Mutating an antibody against a Flavobacteriales metal transporter

This site on a Flavobacteriales metal transporter poses a problem of mixed chemistry. Its mostly helical surface carries acidic, basic and hydrophobic side chains, and a binder must accommodate each while replacing the hydrogen bonds they make with water. All structures and binding outcomes here are computational estimates, and none has been measured.

Target sequence: MKKIIFLLLLLPFFAFGQSKGKSVKESFLVDGNCNMCKNRIETATLKLNGVKYVNWDSKSSNFSIIYNSKKVTIDEIRTRIAEVGHDNGKYKASLETYDELPNCCRYRHTGKH

Starting antibody Fv: VH: QVQLQESGPGLVKPSETLSLTCTVSGFEVLFSNVHWVRQAPGKGLEWLGVIYIAGSELYNTPFTSRLTISVDTSKNQFSLKLSSVTAADTAVYYCARSLSRAFDHWGQGTLVTVSS VL: EIVLTQSPDFQSVTPKEKVTITCRASQSVGYLLHWYQQKPDQSPKLLIKHASTLESGIPSRFSGSGSGTDFTLTINSLEAEDAATYYCQQSHSDLRTFGQGTKLEIK

Numbering runs sequentially along each chain, not by an antibody scheme. Each mutant is made from the baseline, the best design so far, and replaces it only by scoring above it.

Problem: Heavy-chain Asn33 in CDR-H1 hydrogen-bonds to target Glu100, and heavy-chain Arg101 in CDR-H3 to target Asp99, Glu100, Leu101 and Asn103. The backbone of light-chain His92 in CDR-L3 also bonds to Asn103. How does heavy-chain N33K/R101Y with light-chain H92Y fare?

Solution: It scores far below the baseline, and no reliable complex is predicted. Disrupted hydrogen bonding is a plausible cause, though no single mutation can be blamed.

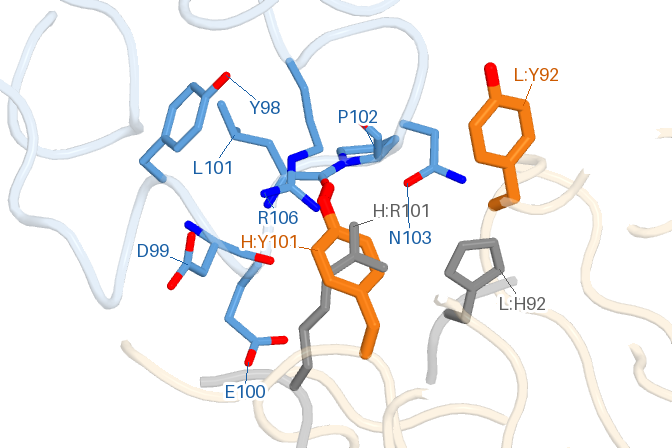
Heavy-chain R101Y and light-chain H92Y beside target Asp99, Glu100 and Asn103, with old side chains gray, new ones orange and target residues blue. Dashes in these pictures mark polar contacts in a single prediction; some don't hold up in repeat predictions, and the text doesn't count them.

Problem: In CDR-H1, heavy-chain Phe31 rests against target Glu83 and Val84, while heavy-chain Asn33 and Arg101 hold the region around target Glu100. What does F31M/N33F/R101N do?

Solution: It is expected to hurt. Met31 keeps only target Glu83, Phe33 meets target Arg40 and Glu100 without hydrogen bonds, and Asn101 loses target Leu101 and Asn103. These losses seem to outweigh gains elsewhere, including a salt bridge from heavy-chain Glu28 to target Arg80.

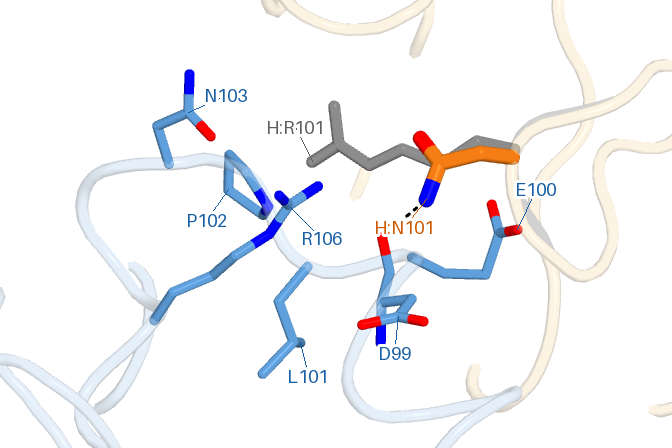
Heavy-chain R101N beside target Asp99, Glu100 and Asn103.

Problem: Heavy-chain Leu99 in CDR-H3 lies against target Glu96, and its backbone bonds to target Glu100. What follows from heavy-chain F31Y/N33S/L99D, which also alters the CDR-H1 residues touching target Glu83, Val84 and Glu100?

Solution: The mutant scores far below the baseline and cannot be placed with confidence. Asp99 may repel the target's glutamates, although its effect is not isolated.

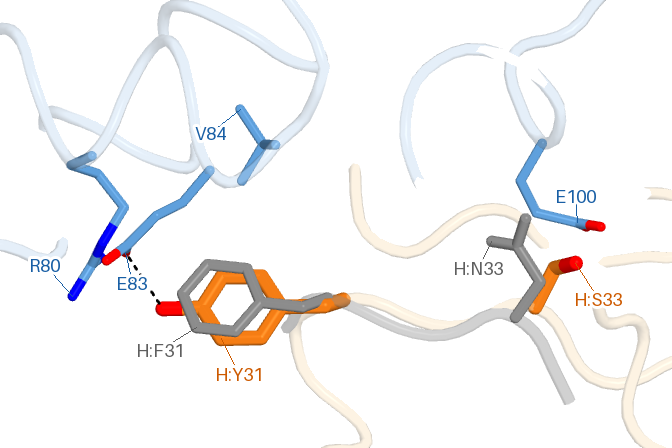
Heavy-chain F31Y/N33S with target Glu83, Val84 and Glu100.

Problem: Heavy-chain Leu30 in CDR-H1 touches target Lys47 and Arg80, and heavy-chain Tyr52 in CDR-H2 touches target Met36 and Pro102. How does L30Q/Y52L/R101T compare, given that it also replaces the arginine bonded to target Asn103?

Solution: It scores below the baseline. The antibody docks differently: Gln30 has no lasting contact, Leu52 moves to target Leu95, Glu96 and Asp99, and Thr101 only grazes the surface. The original side chains probably help set the orientation.

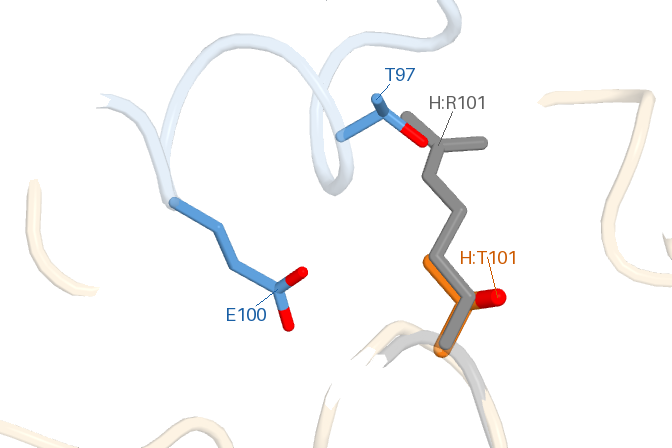
Heavy-chain R101T near target Thr97 and Glu100, with the old binder laid onto the new pose.

Problem: Heavy-chain Ser56 in CDR-H2 brushes target Met36 and Asn39, and heavy-chain Ser98 in CDR-H3 hydrogen-bonds to target Glu100. What happens when Y52M/S56D/S98M replaces both, along with the tyrosine on target Pro102?

Solution: This is expected to hurt greatly, and no dependable pose emerges. Losing the serine hydroxyl that bonds to Glu100 may contribute.

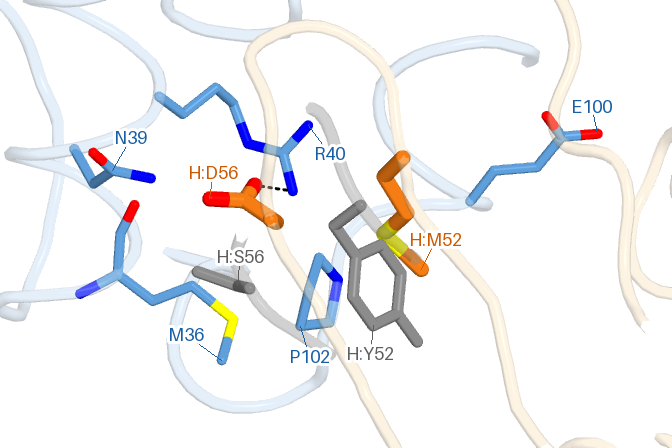
Heavy-chain Y52M/S56D with target Met36, Asn39 and Pro102.

Problem: Light-chain Asp94 in CDR-L3 contacts target Pro102 and bonds to the backbone of target Asn103. How does light-chain D94N fare with heavy-chain N33H/R101Q, which replaces two partners of target Glu100?

Solution: The combination scores far below the baseline, with its placement uncertain. All three replacements are polar, which suggests that polarity alone cannot substitute for the original geometry and charge.

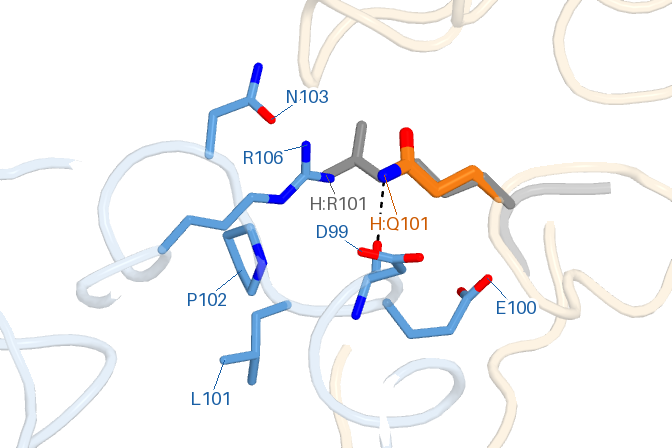
Heavy-chain R101Q beside target Asp99, Leu101 and Asn103.

Problem: Heavy-chain N33R/Y52V with light-chain H92Q changes the asparagine on target Glu100, the tyrosine on target Met36 and Pro102, and the histidine on target Asn103. What is expected?

Solution: These mutations are expected to hurt. Arg33 gains a salt bridge to target Glu96, and Gln92 preserves the backbone bond. However, Arg33 makes no hydrogen bond to Glu100 and Val52 merely skims target Arg40, which probably costs more.

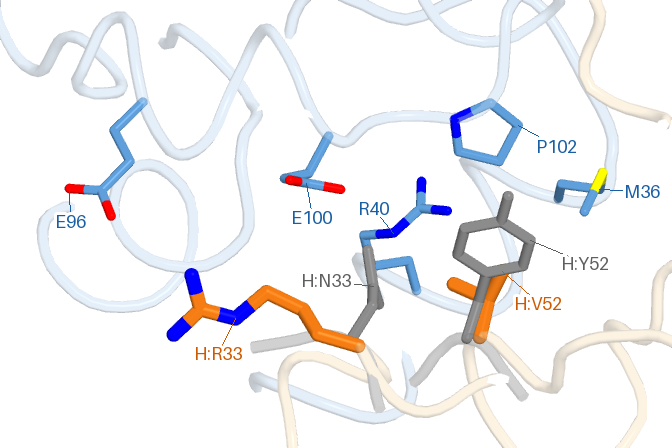
Heavy-chain N33R/Y52V with target Arg40, Glu96, Glu100 and Pro102.

Problem: Heavy-chain Glu28 in CDR-H1 has no stable target contact. What does E28R/N33T/S56Q do, changing it along with the asparagine on target Glu100 and the serine near target Met36?

Solution: It scores above the baseline, and all three mutations carry forward. Arg28 forms a salt bridge with target Glu83, Thr33 keeps a bond to Glu100, and Gln56 packs and hydrogen-bonds with target Met36 and Arg40, although heavy-chain Tyr52 leaves Met36. Charge pairing and glutamine's longer reach may both contribute.

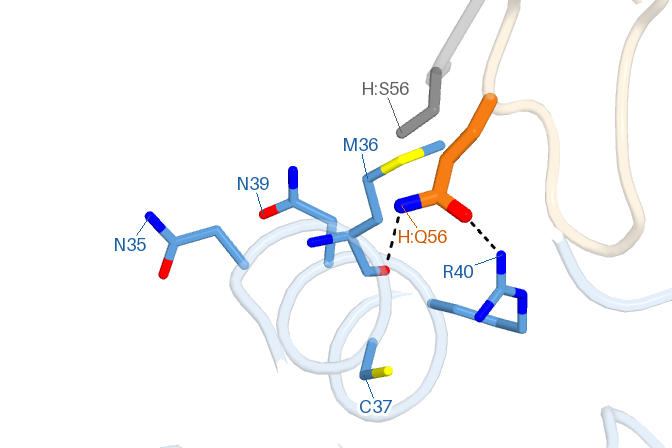
Heavy-chain S56Q with target Met36, Asn39 and Arg40.

Problem: Heavy-chain Ile53 in CDR-H2 now touches target Val84 and bonds through its backbone to target Arg40. How does I53M fare?

Solution: It is expected to help and joins the baseline. Met53 gives up the Arg40 bond but nestles against target Val84, Thr97, Glu100 and Leu101. Its flexible, unbranched chain probably fills space that isoleucine cannot reach.

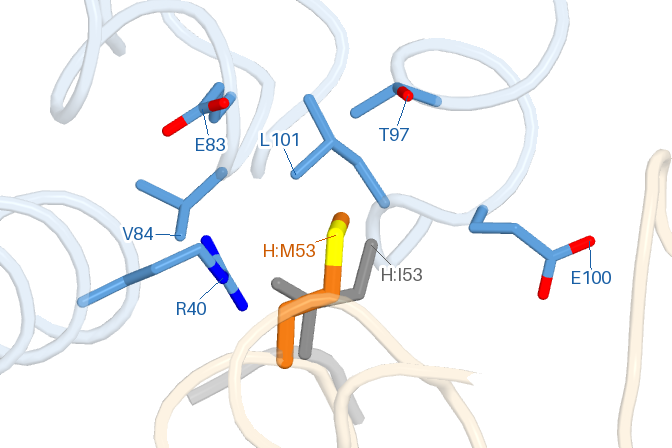
Heavy-chain I53M among target Val84, Thr97, Glu100 and Leu101.

Problem: Heavy-chain Arg101 bonds to target Asn103 and the backbone of target Asp99 and Leu101, but sits near positively charged target Arg106. What does R101Y do alone?

Solution: It scores far below the baseline. Tyr101 bonds to Asp99 and Arg106, but those three original bonds disappear, as does the salt bridge of heavy-chain Arg28. Arginine's ability to donate several hydrogen bonds apparently outweighs the nearby repulsion.

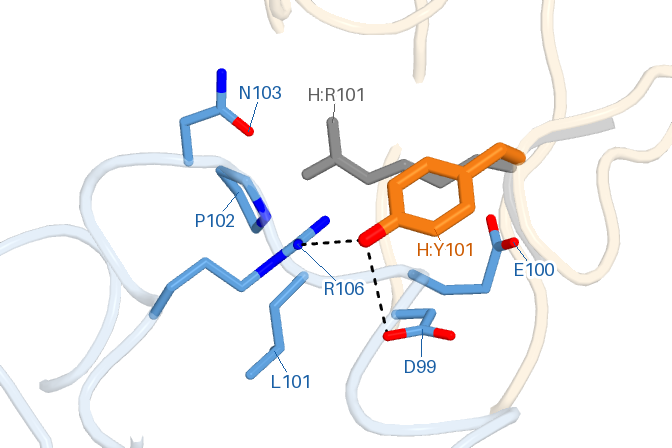
Heavy-chain R101Y with target Asp99, Asn103 and Arg106.

Problem: Heavy-chain Ala54 in CDR-H2 sits against target Arg40 and Thr43. How does A54H compare?

Solution: Histidine is expected to hurt. It contacts target Ala44 and Lys47 instead, and heavy-chain Met53 loses target Leu101. The larger ring may displace the loop.

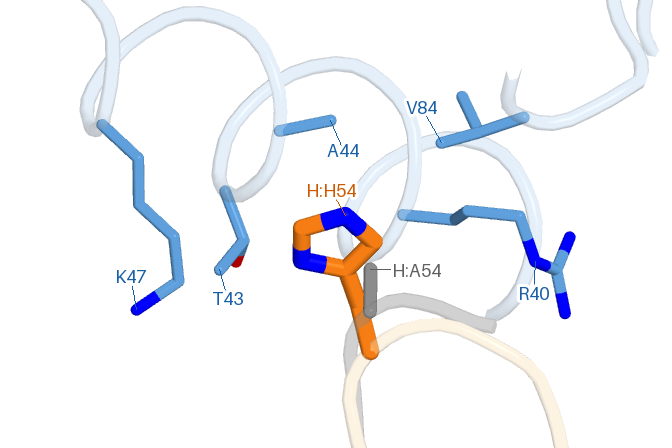
Heavy-chain A54H with target Arg40, Thr43, Ala44 and Lys47.

Problem: Heavy-chain Phe31 touches target Arg80, Glu83 and Val84, while heavy-chain Tyr52 and Leu99 touch target Pro102 and Glu96 respectively. What follows from F31Y/Y52R/L99Y?

Solution: The mutant scores far below the baseline and yields no trustworthy pose. Three packing residues change together, so the cause is unresolved.

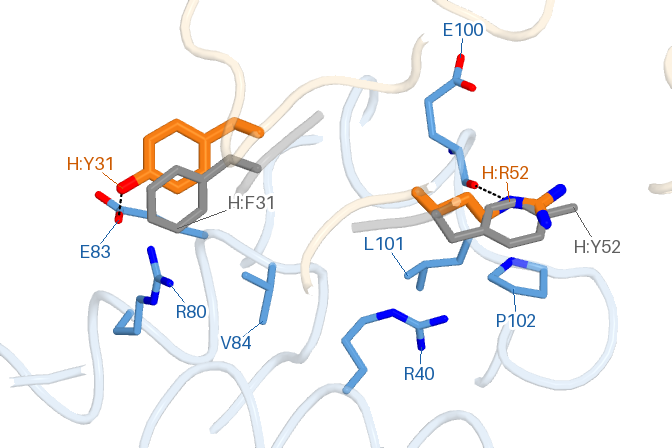
Heavy-chain F31Y/Y52R with target Glu83, Val84 and Pro102.

Problem: What if heavy-chain Y52R alone replaces the ring on target Pro102?

Solution: This too is expected to hurt greatly, again without a reliable complex. Aromatic rings pack well against proline, and a flexible, charged side chain is probably a poor substitute.

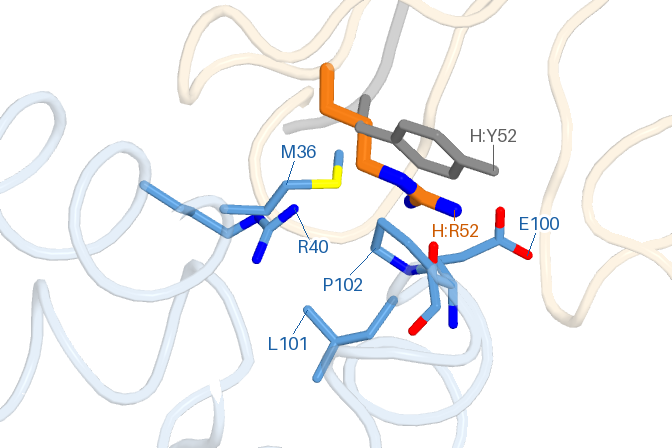
Heavy-chain Y52R, laid onto the earlier design's pose, near target Arg40 and Pro102.

Problem: Heavy-chain Val34 in CDR-H1 makes no persistent target contact. How does F31V/V34G/L99R fare, also replacing the phenylalanine on target Arg80, Glu83 and Val84 and the leucine on target Glu96?

Solution: It scores above the baseline and takes its place. Arg99 forms a salt bridge with Glu96, Val31 touches only Glu83, and Gly34 stays off the target. The new charge pair is a likely reason, though no mutant isolates it.

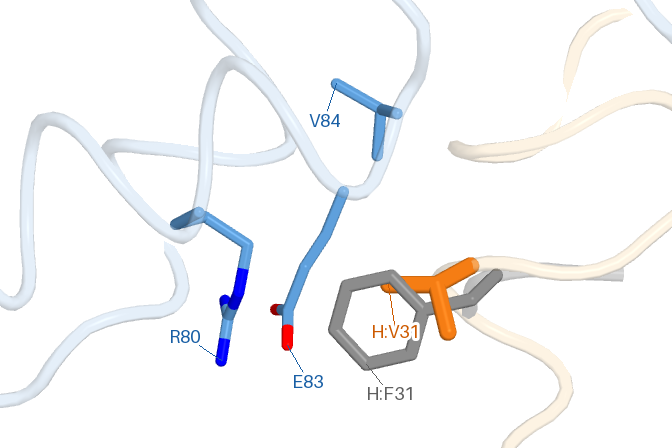
Heavy-chain F31V with target Arg80, Glu83 and Val84.

Problem: Heavy-chain Val31 touches target Glu83, while heavy-chain Thr33 and Arg101 bond to target Glu100 and its surroundings. What does V31N/T33K/R101A do?

Solution: It scores far below the baseline, with no convincing placement. Alanine cannot supply arginine's side-chain bonds, and lysine may crowd the space that threonine occupies.

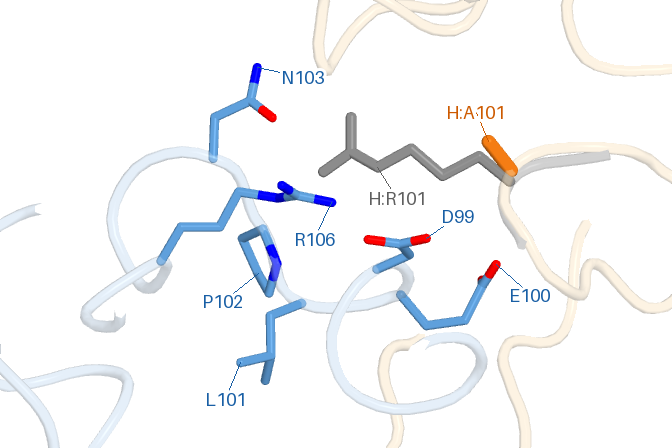
Heavy-chain R101A, laid onto the earlier design's pose, near target Asp99, Glu100 and Asn103.

Problem: Heavy-chain L30I/V31A/R101M changes the leucine on target Lys47 and Arg80, the valine on target Glu83, and the arginine bonded from target Asp99 to Asn103. How does it compare?

Solution: It is expected to hurt. Ile30 and Ala31 retain those partners, and Met101 keeps its contact with Asp99 and its backbone bond to target Glu100. The missing side-chain hydrogen bonds are the likeliest cost.

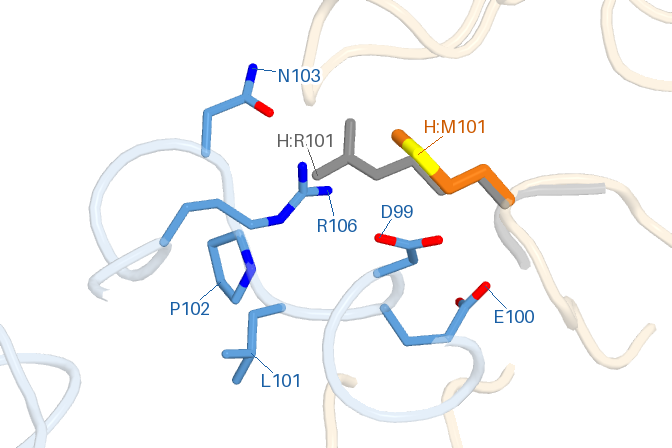
Heavy-chain R101M beside target Asp99, Glu100 and Asn103.

The best design carries heavy-chain E28R/F31V/N33T/V34G/I53M/S56Q/L99R. It scores far above the start, with a confidently predicted interface.

Final sequence: VH: QVQLQESGPGLVKPSETLSLTCTVSGFRVLVSTGHWVRQAPGKGLEWLGVIYMAGQELYNTPFTSRLTISVDTSKNQFSLKLSSVTAADTAVYYCARSRSRAFDHWGQGTLVTVSS VL: EIVLTQSPDFQSVTPKEKVTITCRASQSVGYLLHWYQQKPDQSPKLLIKHASTLESGIPSRFSGSGSGTDFTLTINSLEAEDAATYYCQQSHSDLRTFGQGTKLEIK

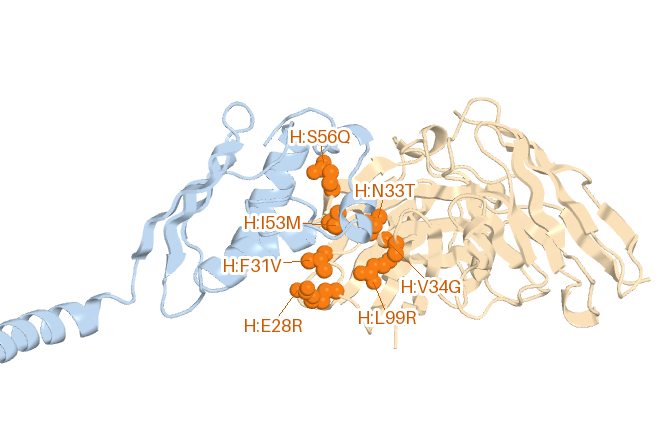
The final complex, with the target pale blue, the binder pale orange and side chains that differ from the start as orange spheres.

The predictions favor an interface centered on target Glu100, hydrogen-bonded by heavy-chain Thr33 and Ser98 and the CDR-H3 backbone, with light-chain His92 and Asp94 holding target Asn103. Single mutations give the clearest guidance for the heavy chain: arginine at 101 for multiple hydrogen bonds, tyrosine at 52 against target Pro102, methionine at 53 for wider packing, and a small residue at 54.

Combined mutations suggest, less firmly, heavy-chain arginines at 28 and 99 facing target Glu83 and Glu96, and glutamine at 56 against target Met36. They also argue against a bulky residue at heavy-chain 33 or an acid at heavy-chain 99. Above all, the predictions favor keeping heavy-chain Arg101, since every mutant that replaces it scores below its baseline.